Target, a peptidyl-prolyl cis-trans isomerase from Chloroflexota: MAIDPSKTYIATIKTEKGDVKVELLPKEAPETVNNFVFLARDGFYNGVIFYRVVADKDGQIHLAQAGDPTGTGSGGPGYTLPVEQTTESFSAGVLAMAKPNEAGTPNNGSQFFITLKDEPTFDGKYTVFGKVVSGLDVLNGFAPRDPQLEKDPEPGTPIQSITVEEG

Starting nanobody binder (both chains are numbered sequentially): EVQLQASGGGLVRPGGSLRLSCAASGFTFETLREMWVRQAPGKGLEWVSAINGDSGSTSYADSVKGRFTISRDNAKNTLYLQMNSLKPEDTAVYYCAKSALIGKGLAKIYWGQGTQVTVSS

All structures and shifts in binding described here are computed predictions, not experimental observations.

## Round 1: S99V

Q: What happens when S99V replaces a small polar side chain in the binder's CDR3 with a branched, nonpolar one?

A: The variant ranks better than the starting design. Serine hydrogen-bonds to the backbone of target G47, whereas valine only grazes that residue, and binder R33 now settles against it too. A nonpolar side chain may suit this spot well enough to outweigh the lost bond. S99V joins the parent sequence, the design on which further changes are made.

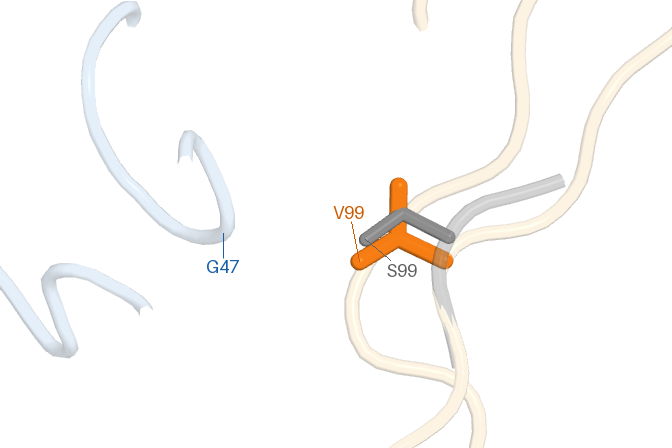
S99V beside target G47, with the old side chain in gray, the new one in orange and the target in blue. Each close-up shows one of several predicted models, with close polar atoms joined by dashes; the text counts only contacts that most of the models share.

## Round 2: L32Y

Q: How does the binder fare with L32Y, which puts an aromatic ring in CDR1?

A: It scores below the parent sequence. Leucine rests against target P158. Tyrosine keeps that contact, adds target G47 and hydrogen-bonds to the backbone of target I159 and Q160, while the binder's framework also gains contacts. These additions do not explain the decline, and L32 stays.

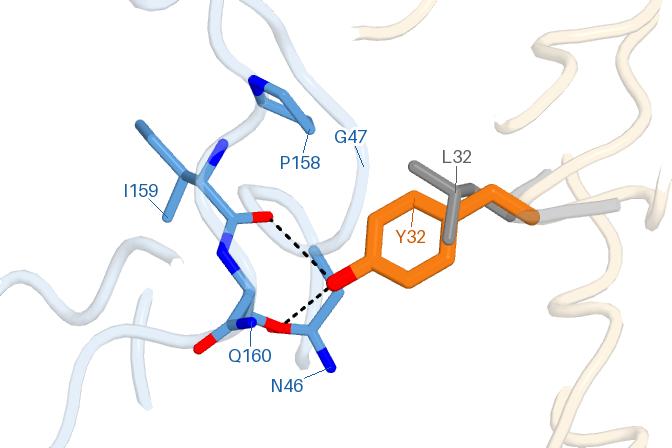
L32Y with target G47, P158, I159 and Q160.

## Round 3: G105S and L106F

Q: What if G105S and L106F enlarge two neighboring residues in the binder's CDR3?

A: The pair is strongly disfavored by the calculation and is dropped. In the parent sequence, the backbone of G105 hydrogen-bonds to target E16, and L106 lies against target P155 and G156. The variant cannot be placed reliably on the target. The loop may need glycine's flexibility or lack room for the ring, but the two effects cannot be separated.

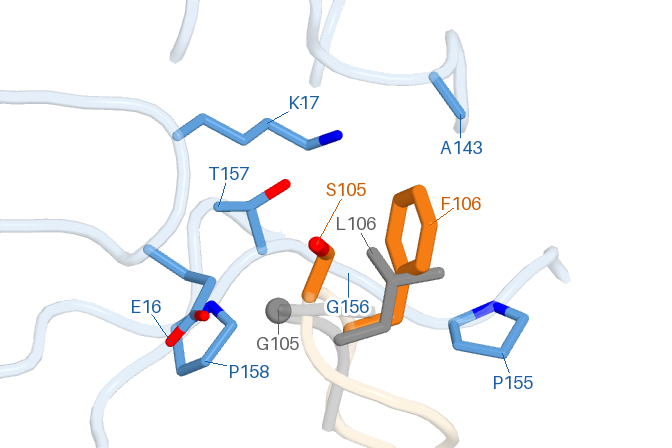
G105S and L106F near target E16, K17, P155 and G156.

## Round 4: V99P and K108L

Q: How does the binder's CDR3 respond to V99P, which restricts the backbone, together with K108L, which removes a charge?

A: This variant ranks far worse. Beforehand, V99 lightly touches target G47 and K108 just reaches target D152; afterward, the binding arrangement is too uncertain to read. Proline could distort the loop, or the lysine's charge could matter near the acidic D152. Neither change is kept.

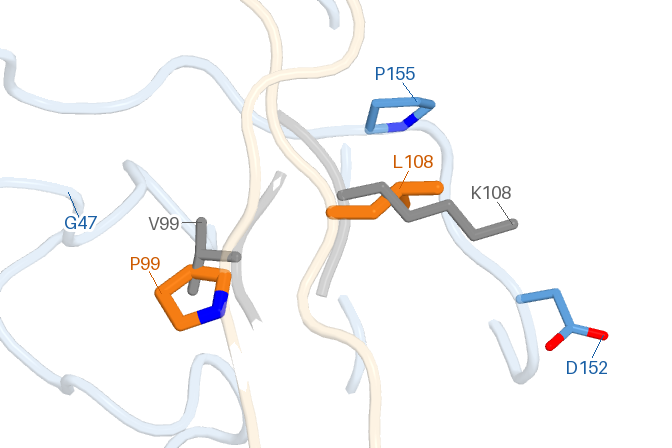
V99P and K108L with target G47, D152 and P155.

## Round 5: L106S

Q: What comes of L106S, which makes a hydrophobic residue in the binder's CDR3 small and polar?

A: It ranks about level with the parent sequence. Leucine's contact with target P155 and G156 gives way to a hydrogen bond with target K17. Elsewhere, binder L45 and W111 gain contact with target T72, and binder R33 loses its bond to the backbone of target F44. The leucine appears dispensable, but with no gain from replacing it, it remains.

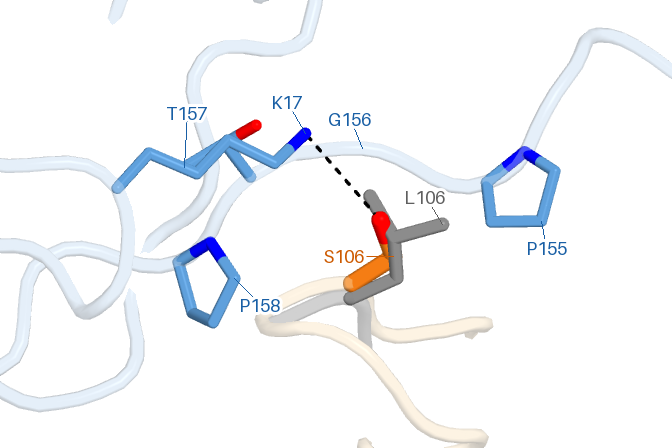
L106S with target K17, P155 and G156.

## Round 6: V99I and I109V

Q: V99I adds a carbon at one position of the binder's CDR3, and I109V removes one at another. What is the net effect?

A: The calculation disfavors the exchange, so the parent sequence stands. Residue 99 extends its reach from target G47 to I49 and P69, but only skims them. Residue 109 goes from firm contact with target I49 to glancing contact with I49 and T70. Loosening at I49 is a plausible cause, though neither change is tested alone.

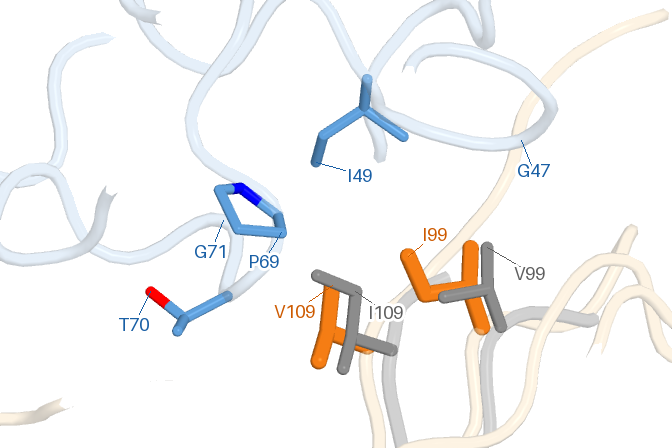
V99I and I109V among target G47, I49, P69 and T70.

## Round 7: M35H

Q: Where does M35H, a polar ring in place of a flexible nonpolar chain in the binder's CDR1, leave the design?

A: It scores far below the parent sequence. Methionine lies across target P69 and T70. Histidine stays against P69 and hydrogen-bonds to its backbone, but loses T70. The new bond probably cannot repay the lost packing and the cost of shielding a polar ring from water. M35 is retained.

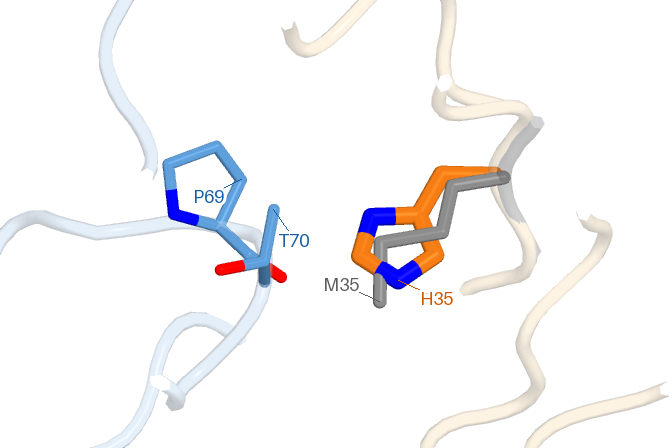
M35H beside target P69 and T70.

## Round 8: A107I

Q: What follows when A107I puts a larger hydrophobic side chain in the binder's CDR3?

A: The design ranks far worse, and alanine stays. A107 forms a backbone-to-backbone hydrogen bond with target G156 and sits against target P158. With isoleucine, no trustworthy complex emerges. Backbones this close probably leave little room for a branched side chain.

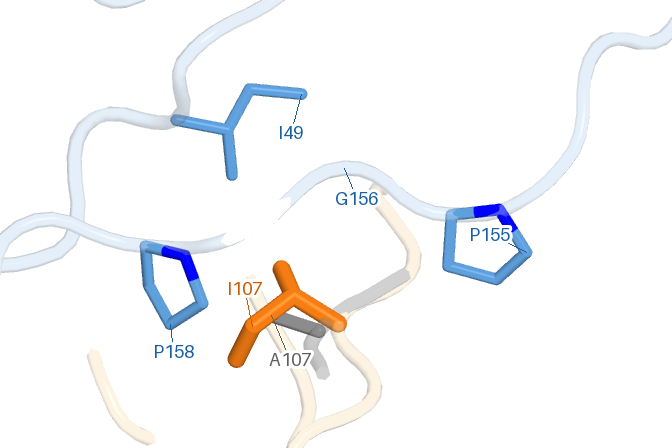
A107I near target I49, P155, G156 and P158.

## Round 9: R33Y

Q: How does R33Y, trading a positive charge for an aromatic ring in the binder's CDR1, compare?

A: It is favored by the calculation. Arginine hydrogen-bonds to the backbone of target F44 and leans on target G47. Tyrosine spreads over target G47, V48 and P69 and bonds to the backbone of P69 instead. Its flat ring seems to suit this uncharged patch while its hydroxyl can still serve a backbone partner. R33Y enters the parent sequence alongside S99V.

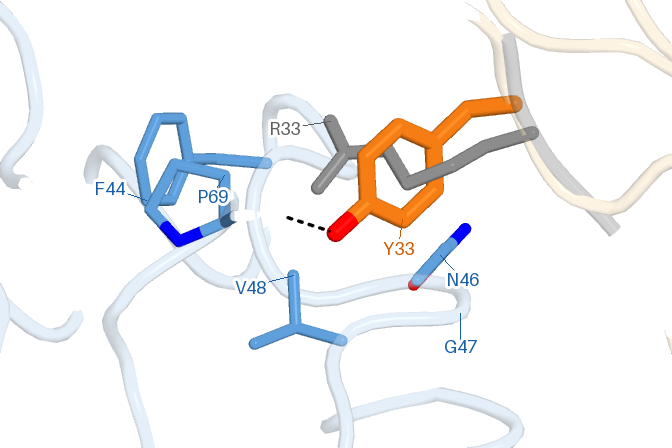
R33Y with target F44, G47, V48 and P69.

## Round 10: I109H

Q: What does I109H do by bringing a hydrogen-bonding ring into the binder's CDR3?

A: It scores far below the parent sequence and is set aside. Isoleucine nestles against target I49. Histidine keeps that contact, adds target T70 and bonds to the backbone of target P69 and T70. The contacts alone do not account for the drop, although a nonpolar partner may simply match I49 better.

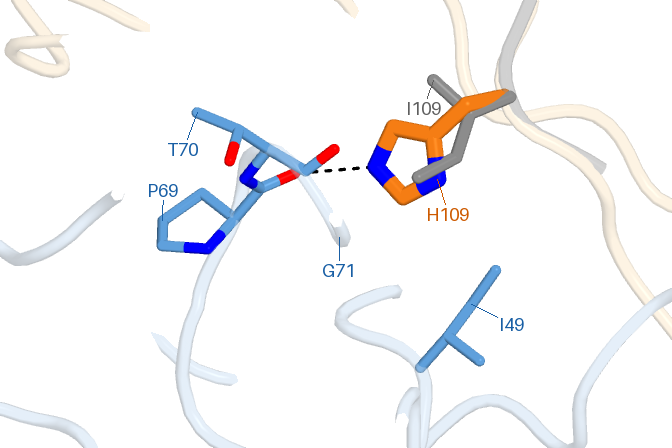
I109H with target I49, P69 and T70.

## Round 11: A107T

Q: What about A107T, a modestly larger, polar side chain in the binder's CDR3?

A: The calculation strongly disfavors it. Alanine's backbone bond to target G156 and its contact with target P158 give way to an uncertain placement of the binder. Threonine and isoleucine differ in polarity, yet both branch right next to the backbone, which points to shape as the likely problem. A107 is kept.

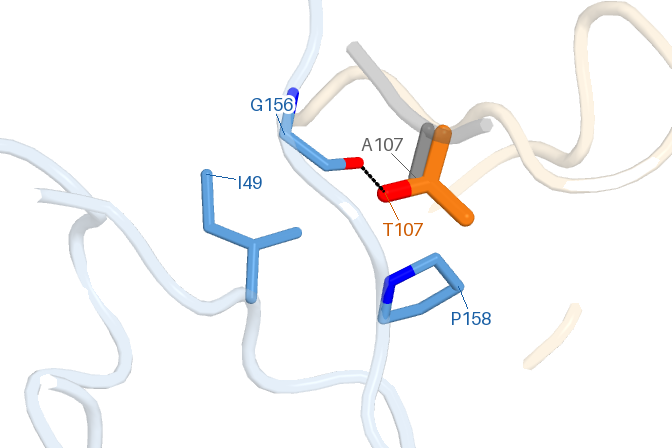
A107T near target I49, G156 and P158.

## Round 12: Y33R and I109V

Q: What results if Y33R restores arginine in the binder's CDR1 while I109V shortens a side chain in CDR3?

A: The combination ranks far worse and is discarded. Residue 33 gives up target G47, V48 and P69 for its old bond to the backbone of target F44. Residue 109 leaves target I49 and only brushes T70. Round 9 suggests that losing tyrosine explains part of the fall, and I109V may add to it.

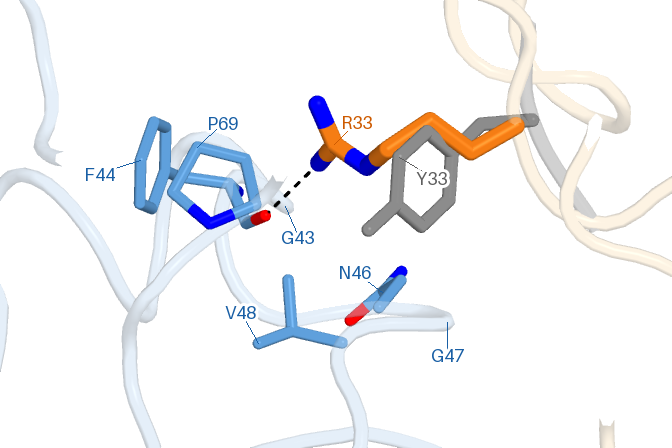
Y33R with target F44, G47, V48 and P69.

## Round 13: N52W and L106K

Q: How does the binder do with N52W, a large ring in CDR2, plus L106K, a positive charge in CDR3?

A: Together they score above the parent sequence. N52 scarcely reaches target N46, whereas tryptophan lies against target F44 and N46 and hydrogen-bonds to the N46 backbone. Lysine sits more loosely on target P155 and G156 than leucine does, and binder K104 gains contact with target E16. Tryptophan is a plausible source of the gain, but no variant isolates it. Both changes are carried forward.

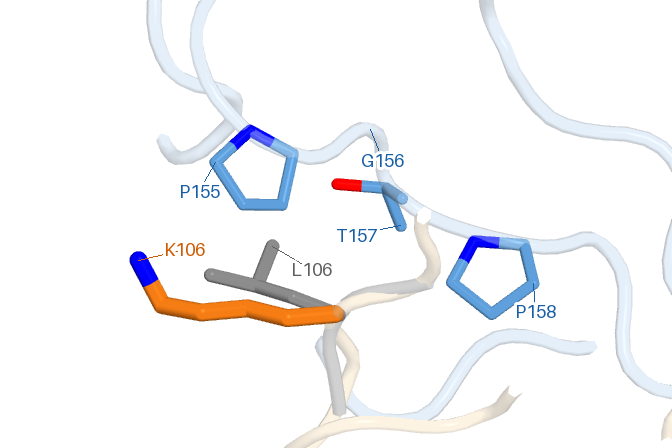
L106K beside target P155, G156, T157 and P158.

## Round 14: S59H

Q: What is the effect of S59H, which enlarges a polar residue in the binder's CDR2?

A: The ranking is essentially unchanged. Serine makes only faint contact with target F44, while histidine presses against it and hydrogen-bonds to target D42 and the backbone of target P77. Binder K106 also gains contact with target P155. However, binder L45 loses its backbone bond to target S74, and binder K104 leaves target E16. Gains and losses may cancel, and S59 stays.

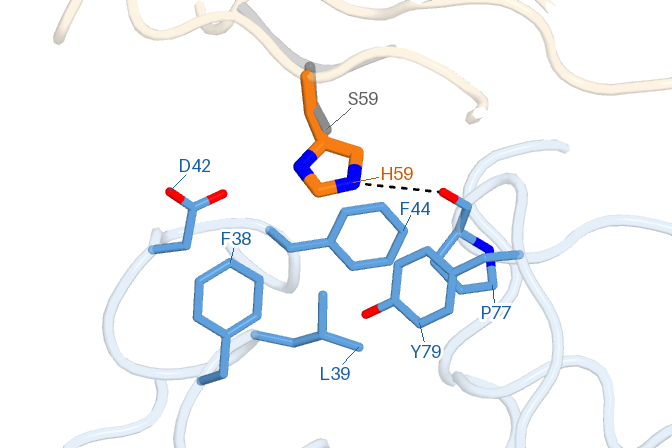
S59H with target D42, F44 and P77.

## Round 15: L32R

Q: What happens when L32R places a long, charged side chain in the binder's CDR1?

A: The variant is heavily disfavored by the calculation. In the current parent sequence, leucine touches target G47 and P158, but arginine keeps only G47. Contacts shift elsewhere too, including loss of the bond between binder L45 and target S74. Since tyrosine also ranks worse here, the site seems to prefer a medium-sized nonpolar residue. L32 remains.

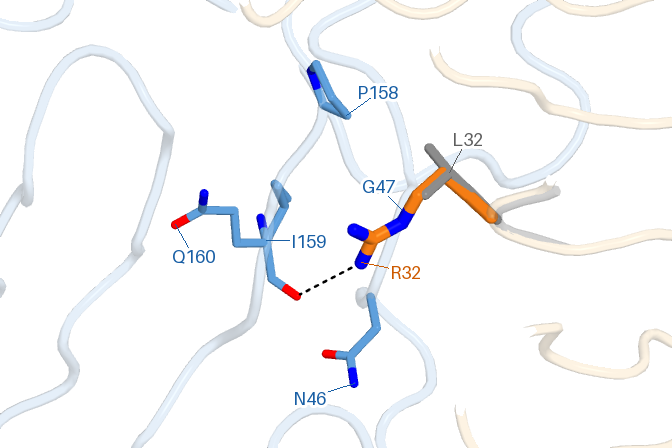
L32R near target N46, G47 and P158.

## Round 16: L32A and G105F

Q: How does the binder take L32A, which trims a side chain in CDR1, combined with G105F, which adds a ring in CDR3?

A: It ranks far worse, and neither change is adopted. In the parent sequence, L32 meets target G47 and P158, and G105 lightly touches target E16 and the stretch from G156 to P158. The variant has no dependable position on the target. Lost leucine packing, crowding at the glycine, or both could be responsible.

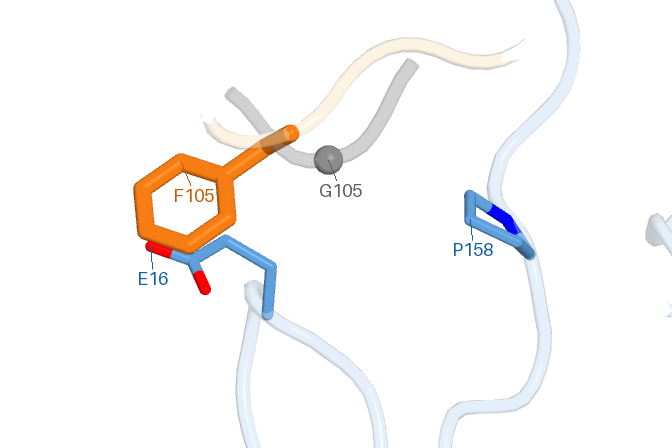
G105F near target E16 and P158, with the variant laid onto the pose of the parent sequence.

## What the target wants

The best design carries R33Y, N52W, S99V and L106K: EVQLQASGGGLVRPGGSLRLSCAASGFTFETLYEMWVRQAPGKGLEWVSAIWGDSGSTSYADSVKGRFTISRDNAKNTLYLQMNSLKPEDTAVYYCAKVALIGKGKAKIYWGQGTQVTVSS

It ranks far better than the starting design, and its interface is predicted with confidence.

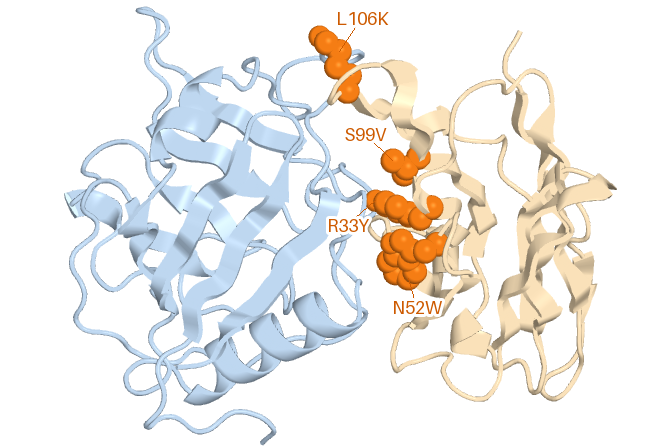
The final complex, with the target in pale blue, the binder in pale orange and the side chains that differ from the start as orange spheres.

The predictions favor a binder that covers the target's glycine- and proline-rich loops with nonpolar and aromatic side chains while hydrogen-bonding to their backbone. In CDR1, that means leucine at 32 against target G47 and P158, tyrosine at 33 over target G47, V48 and P69, and methionine at 35 across target P69 and T70. In CDR2, tryptophan at 52 covers target F44 and N46, though it is tested only alongside L106K.

In CDR3, the calculation prefers valine to serine at 99, a nonpolar isoleucine at 109 near target I49, and a small alanine at 107, whose backbone pairs with target G156. Position 106 appears to accept polar residues. Keeping glycine at 105 is the cautious choice, although its replacements come only in paired changes.

Untested positions also carry the modelled interface. Binder framework residues V37, L45, W47 and W111 together cover target F44, P69, T70, T72 and P77, while binder A61 and D62 meet the target's G78 and Y79 segment. In CDR3, I102 and K104 rest on target P155 and E16, respectively.

The predictions argue against branched side chains at binder position 107, histidine at 35 or 109, and tyrosine or arginine at 32. Several of these add hydrogen bonds and still rank worse, so on this surface a side chain's fit appears to matter more than an extra polar contact.